# Fitting a helical minibinder to a Rhodococcus sigma factor

The binder covers a mostly helical surface of its target, where small and nonpolar side chains lie among arginines, with a polar loop alongside. The target is a probable sigma factor from Rhodococcus that includes region 2, and the sequence may represent just one domain.

Target sequence: MNDDEVLAHRFEENRTHLSAVAYRMLGSISEAEDAVQEGWLRLSRAETSDVENLPGWLTTVVARVSCSTR

The starting design is a 79-residue minibinder that meets this surface with two helices.

Starting sequence: SIKEDLEFLRDVFREIQDYYQEEIAKAEKKIKKAAKKSDKSKKKLEKEKKELQEEFNELAEPFIKEFKELQAIYEEANQ

Predicted starting complex, target first:
């Protein structure tokens, strides 16, 4: 399994929660999907080898993106 | 329900807070190690720690505002 496949799996484990976070803040399914996708793009570009709490990192990123969109 | 939304926001805030607390603790460890090597390394890491604190504060403010607004709605609905 390559690094991209592991990263996608880690992201997918959090996707439902990230969607709920974004939806609660934005009130729109399409905006929430956009925020979650932005979270994925940032994860795929980030150096996260030093991050032990990846679910927390993802939630934080999606929350920041959602706050910026509002 | 409003109560479920409040509990969710509280839990999300704790999740974000825990993340930043963990990252700040790692930065503090690196600062202690760097203080034994050079002032330049220490100052760079102190700047990184300060940036983490500022990121948390900036994100926390809208969460606290949203929580207070929803809490007021919940309290009014239960009058």
């Amino acid at each position: 399994m390559n690094d991209d496949e592991v990263l996608a799996h880690r992201f997918e484990e959090n996707r439902t929660h990230l969607s709920a976070v974004a939806y609660r803040m934005l009130g729109s399914i399409s905006e929430a999907e956009d925020a979650v996708q932005e979270g994925w793009l940032r994860l795929s570009r980030a150096e996260t080898s030093d991050v032990e709490n990846l679910p927390g990192w993802l939630t934080t990123v999606v929350a920041r993106v959602s706050c910026s969109t509002r | 329900s409003i109560k479920e939304d409040l509990e969710f926001l509280r839990d999300v805030f704790r999740e974000i807070q825990d993340y930043y607390q963990e990252e700040i603790a790692k930065a503090e460890k690196k600062i202690k190690k760097a203080a034994k090597k050079s002032d330049k390394s220490k100052k760079k890491l102190e700047k990184e720690k300060k940036e983490l604190q500022e990121e948390f504060n900036e994100l926390a403010e809208p969460f606290i505002k949203e929580f207070k607004e929803l809490q007021a709605i919940y309290e009014e609905a239960n009058q």

All structures and binding effects here are computed, not measured, and may be mistaken. Each variant is made from, and compared with, the best design so far, called the parent. Residues belong to the binder unless identified as the target's.

## 1. Does F8V+I16T+E55D+F63W compromise binding relative to the parent?

Yes, predicted binding suffers badly. In the parent, Phe8 lies against target His17, Ala20, Val21 and Arg24, and Phe63 against target Met25 and Ala63. Ile16 touches target Thr60, while Glu55 pairs with target Arg64. The variant cannot be placed reliably on the target. Resizing both phenylalanines may spoil the fit, but no mutation can be singled out.

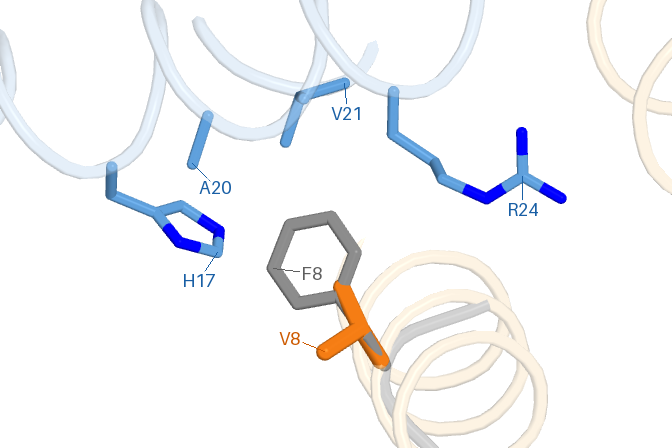
F8V laid onto the parent's pose, with the old side chain gray, the new one orange and target His17, Ala20, Val21 and Arg24 blue. The close-ups each come from a single predicted structure, whose polar contacts are dashed; the text counts only contacts that most of the models share.

## 2. After V12D, does the binder bind more or less avidly?

Less avidly, the prediction suggests. Val12, on the first helix, rests against target Val21. Aspartate trades that nonpolar contact for a salt bridge to target Arg24, and nearby Phe8 loses touch with target Ala20 and Val21. The new charge pair apparently does not repay the lost packing.

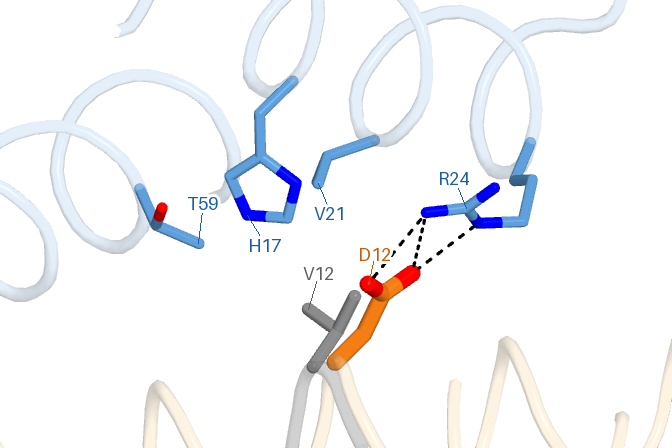
V12D with target His17, Val21, Arg24 and Thr59.

## 3. Does L9Y hurt or help binding?

It is predicted to hurt. Leu9, on the first helix, leans on target Arg24, whereas tyrosine only grazes it. The rigid ring may fit against the arginine less easily than leucine does.

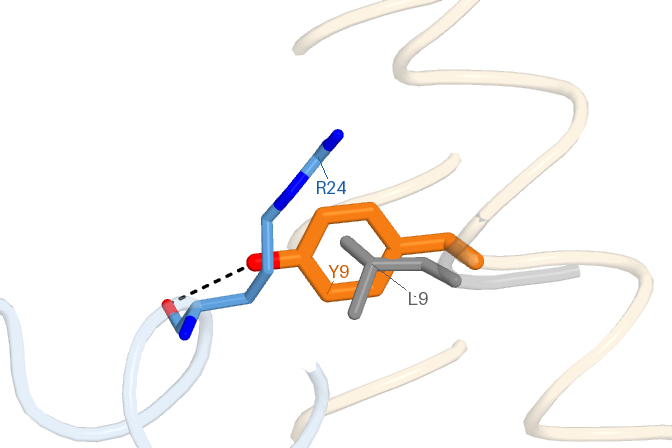
L9Y beside target Arg24.

## 4. Is binding compromised by F8R+E55W+L59F+F63L?

Yes, severely, as modelled. The mutations replace both interface phenylalanines, remove Glu55's salt bridge to target Arg64, and enlarge Leu59, which sits against target Ala63 and Arg64. No dependable pose emerges. An arginine at position 8 could be repelled by target Arg24, though that is only one possible cause.

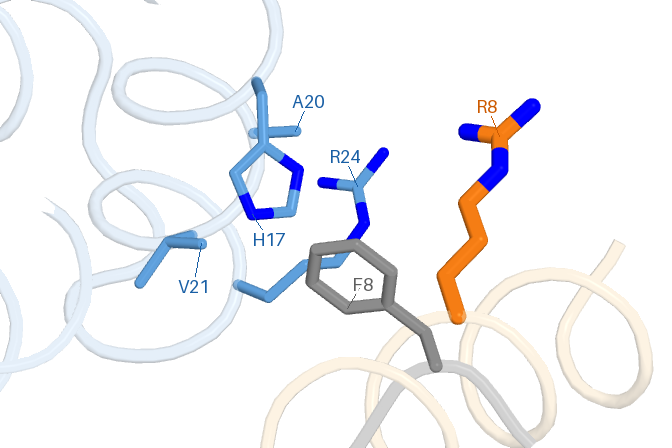
F8R with target His17, Ala20, Val21 and Arg24.

## 5. With E66V, is the target bound more or less avidly?

More avidly, by prediction. Glu66, on the second helix, forms salt bridges with target Arg24 and Arg70. Valine gives these up and packs against target Arg70, which finds a new charged partner in Glu69. Glu55 also loses its bridge to target Arg64.

Arginine has a hydrocarbon stem as well as a charged tip, so a nonpolar neighbor with an acid one turn away may suit it better. E66V is carried forward.

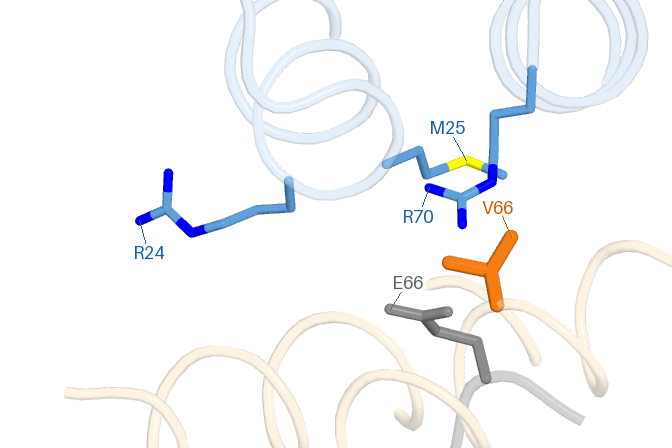
E66V with target Arg24, Met25 and Arg70.

## 6. Does F8M+E15W+Y20S+L59R hurt or help?

It greatly hurts predicted binding. In the parent, Glu15 hydrogen-bonds to target His17 and Thr59, while Tyr20 touches target Thr60 and hydrogen-bonds to target Arg64. Both side chains are replaced, along with the Phe8 ring, and position 59 brings a positive charge to a spot beside target Arg64. Without a trustworthy pose, any of these could be responsible.

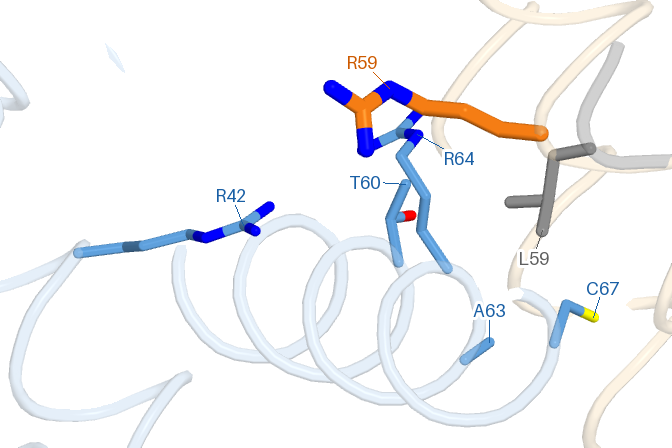
L59R laid onto the parent's pose, with target Arg42, Thr60, Ala63, Arg64 and Cys67.

## 7. Does L9F+E15F+K26R+E55G compromise binding?

Yes, the computed loss is large, and the binder's placement becomes uncertain. In the parent, Leu9 meets target Arg24, Lys26 hydrogen-bonds to the backbone of target Asp50, and Glu55 only brushes target Arg64. Phenylalanine cannot reproduce Glu15's hydrogen bonds, and glycine tends to loosen a helix, so both are plausible contributors.

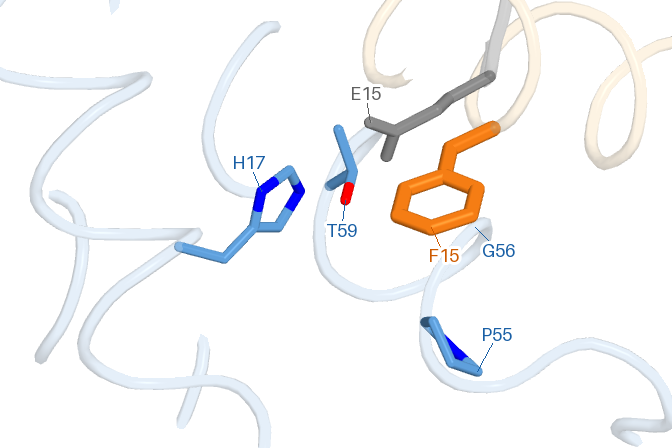
E15F with target His17, Pro55, Gly56 and Thr59.

## 8. After D5S+L9Y+Y19F+E55A, is binding more or less avid?

Much less avid, according to the prediction, which settles on no convincing pose. The parent's Asp5 forms a salt bridge with target Arg24, and Tyr19 covers target Gly56, Trp57 and Thr60. L9Y is already unfavorable alone, and removing Asp5 may further weaken the hold on the same arginine. The separate effects of Y19F and E55A cannot be read here.

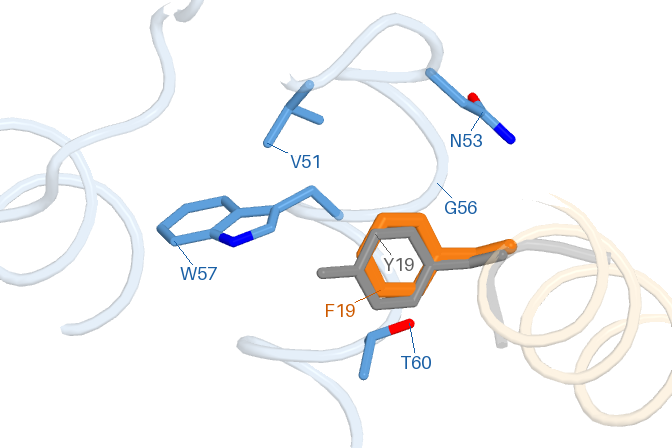
Y19F with target Val51, Asn53, Gly56, Trp57 and Thr60.

## 9. Is binding hurt or helped by Y19F+E22D+F63H+V66I?

Hurt, and heavily so in the model. Phe19 stays on target Gly56 and Trp57 while exchanging target Thr60 for Asn53, and Ile66 still meets target Arg70. The shorter Asp22 loses Glu22's hydrogen bond to target Asn53. His63 merely skims target Met25 and Cys67, and Glu15 stops packing against target His17. Lost reach at 22 and lost nonpolar packing at 63 are likely explanations, though neither is isolated.

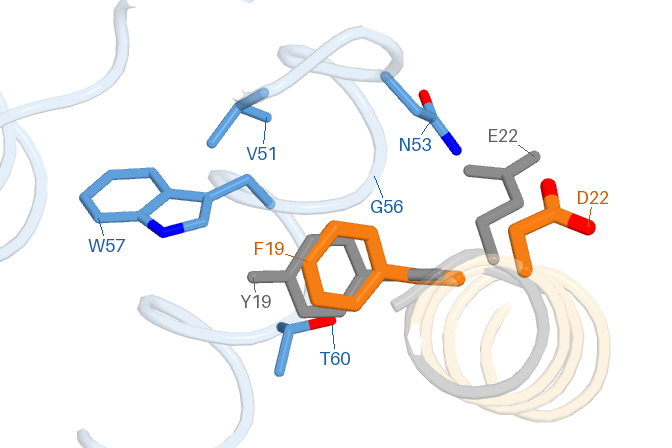
Y19F+E22D with target Val51, Asn53, Gly56, Trp57 and Thr60.

## 10. Does Y19R+P62Y compromise the parent's binding?

Yes, expected binding falls sharply, leaving no reliable arrangement to inspect. Arginine replaces the ring lying over target Gly56 and Trp57 with a flexible, charged chain. Tyrosine adds bulk where the compact Pro62 meets target Cys67. Either change could disturb the fit.

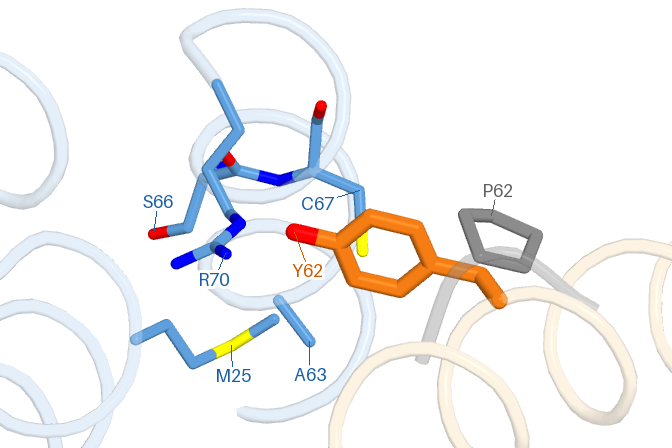
P62Y laid onto the parent's pose, with target Met25, Ala63, Ser66, Cys67 and Arg70.

## 11. Following F8N+L59D, does the binder hold on more or less avidly?

Far less avidly, as computed. Polar side chains replace Phe8 on the first helix and Leu59 on the second, where the leucine contacts target Thr60, Ala63 and Arg64. Losing the broad aromatic contact around target Val21 could be costly, but the pose is unresolved and the two effects cannot be separated.

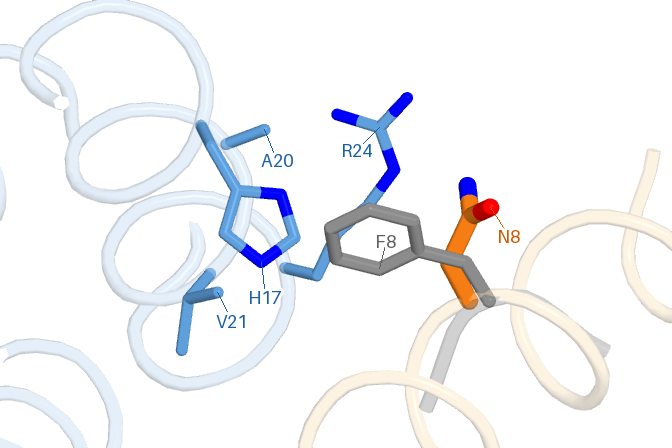
F8N laid onto the parent's pose, with target His17, Ala20, Val21 and Arg24.

## 12. Does D5W+V12L+E15L+E22Q hurt or help binding?

It hurts, by a wide predicted margin. Trp5 touches target Arg24 but cannot form the salt bridge, and Leu15 loses the hydrogen bonds to target His17 and Thr59. Leu12 still meets target Val21, and Gln22 still bonds to target Asn53.

Elsewhere, Phe8 leaves target His17 and Ala20 and picks up target Met25, while Phe63 replaces Pro62 against target Cys67. Lost polar anchors and extra bulk at 12 may together shift the interface.

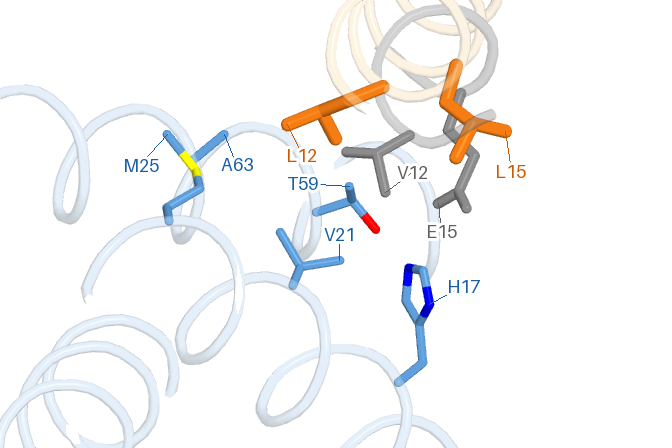
V12L+E15L with target His17, Val21, Met25, Thr59 and Ala63.

## 13. Does D11N+I16V+S41L+V66I compromise binding?

Yes, predicted binding is weaker. Positions 11 and 41 have no lasting contact with the target before or after. Val16 rests on target Thr60, which Ile16 only brushes in the parent, and Ile66 keeps the contact with target Arg70. These contacts do not explain the decline.

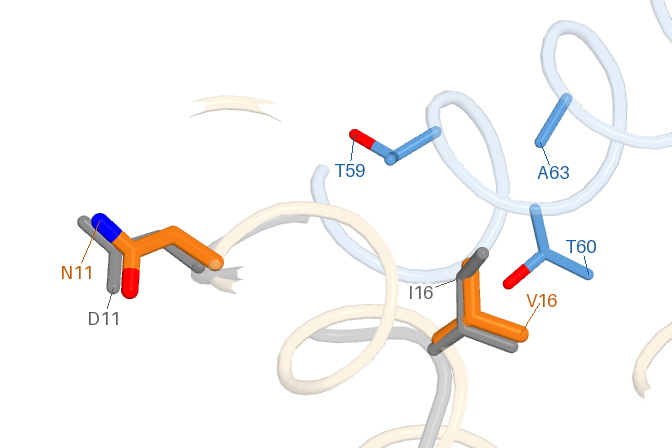
I16V+D11N with target Thr59, Thr60 and Ala63.

## 14. After V12W+Y20W+E22T+F63I, is the target held more or less avidly?

Far less avidly, the modelling suggests, with no well-defined complex. Tryptophan may be too large where Val12 meets target Val21. The other mutations alter Tyr20 and Glu22, hydrogen-bond partners of target Arg64 and Asn53 respectively, and remove the ring against target Met25 and Ala63. The damage could be shared among them.

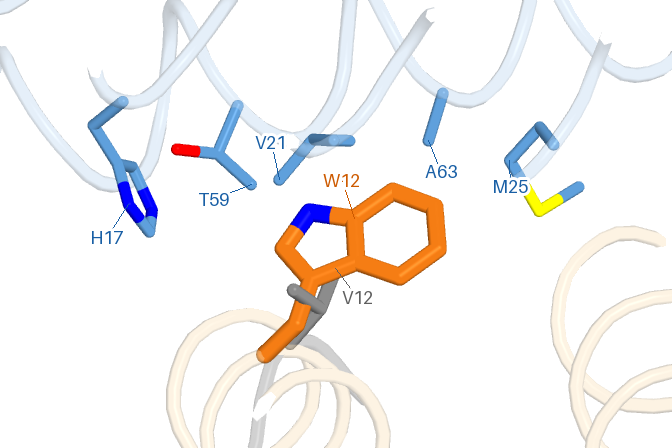
V12W with target His17, Val21, Met25, Thr59 and Ala63.

## 15. Does Y19F+K26Q hurt or help?

It helps predicted binding. Both positions lie on the first helix, near the target's loop. Phe19 keeps a ring over target Gly56 and Trp57 and touches target Asn53 instead of Thr60. Gln26 gives up lysine's hydrogen bond to the backbone of target Asp50 and makes only glancing contact with target Asp50 and Glu52.

Shedding the hydroxyl may let the ring settle more comfortably, but the contacts offer no clear explanation and neither mutation is tested alone. Both are carried forward.

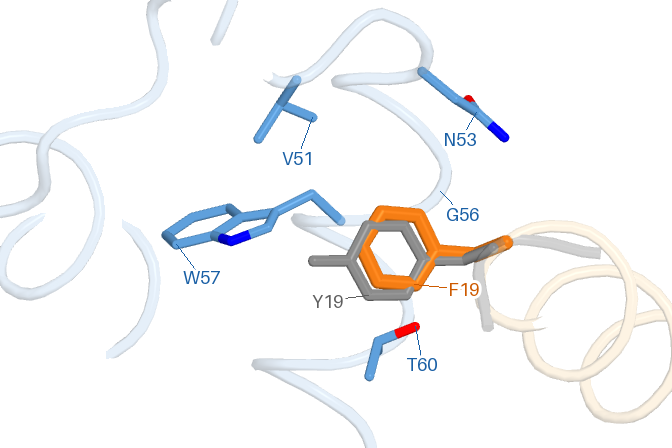
Y19F with target Val51, Asn53, Gly56, Trp57 and Thr60.

## 16. Does E22Q+K42V+L59D+L70Y compromise binding relative to the parent?

No, it is a predicted improvement. Gln22 preserves the hydrogen bond to target Asn53, and position 42 stays off the interface. On the second helix, Asp59 exchanges leucine's packing for a salt bridge with target Arg64. Tyr70 hydrogen-bonds to the backbone of target Arg24, a residue Leu70 hardly reaches.

Phe63 gains contact with target Cys67, and Val66 with target Met25. Meanwhile, Asp5 stops packing against target Arg24, and Tyr20 loses its hydrogen bond to target Arg64. The new polar links may seat the second helix better, though the credit belongs to the whole set, and all four mutations are kept. Since L59D is tolerated here, F8N looks the likelier problem in variant 11, although the backgrounds differ.

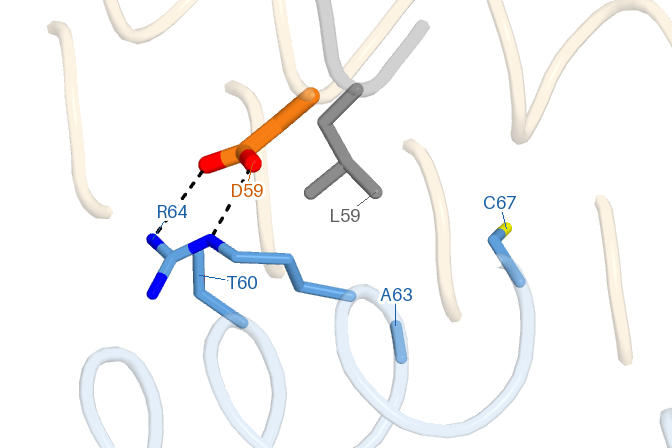
L59D with target Thr60, Ala63, Arg64 and Cys67.

## Which design comes out best?

Variant 16 does, and it is predicted to bind far better than the starting design. It carries Y19F+E22Q+K26Q+K42V+L59D+E66V+L70Y.

Final sequence: SIKEDLEFLRDVFREIQDFYQQEIAQAEKKIKKAAKKSDKSVKKLEKEKKELQEEFNEDAEPFIKVFKEYQAIYEEANQ

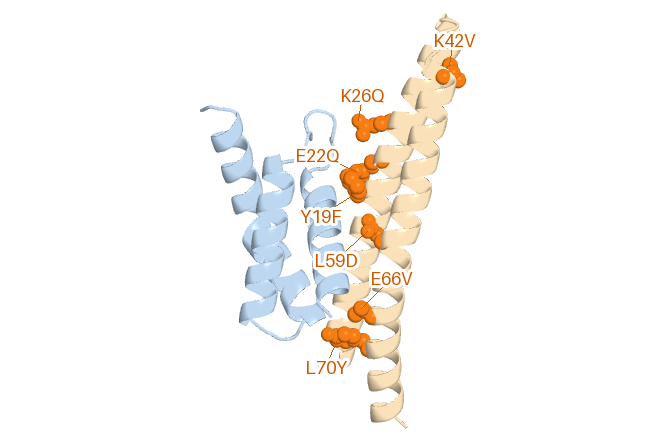
The whole final complex, with the target pale blue, the binder pale orange and side chains that differ from the start as orange spheres.

## What does this target want from a binder?

The predictions favor a nonpolar center: Phe8 and the small Val12 around target Val21, Phe19 over target Gly56 and Trp57, and Phe63 against target Met25, Ala63 and Cys67. Ile16 and Tyr20 cover target Thr60, and Pro62 meets target Cys67. Valine is preferred to glutamate at 66, beside target Met25 and Arg70, and this is the only gain traced to a single mutation.

Around that center, they favor matched polar partners. Asp5, Asp59 and Glu69 pair with target Arg24, Arg64 and Arg70 respectively, and Lys30 with target Asp50. Glu15 hydrogen-bonds to target His17 and Thr59, and Tyr70 to the backbone of target Arg24. At 22, either glutamine or glutamate is long enough to reach target Asn53.

The predictions argue most directly against aspartate at 12 and tyrosine at 9. Every variant that replaces Phe8, Glu15 or Phe63 also fares far worse, so those residues are best kept, with the caution that each is changed only alongside others. That caution matters, because Y19F, E22Q and L59D all appear both in poor variants and in the best design.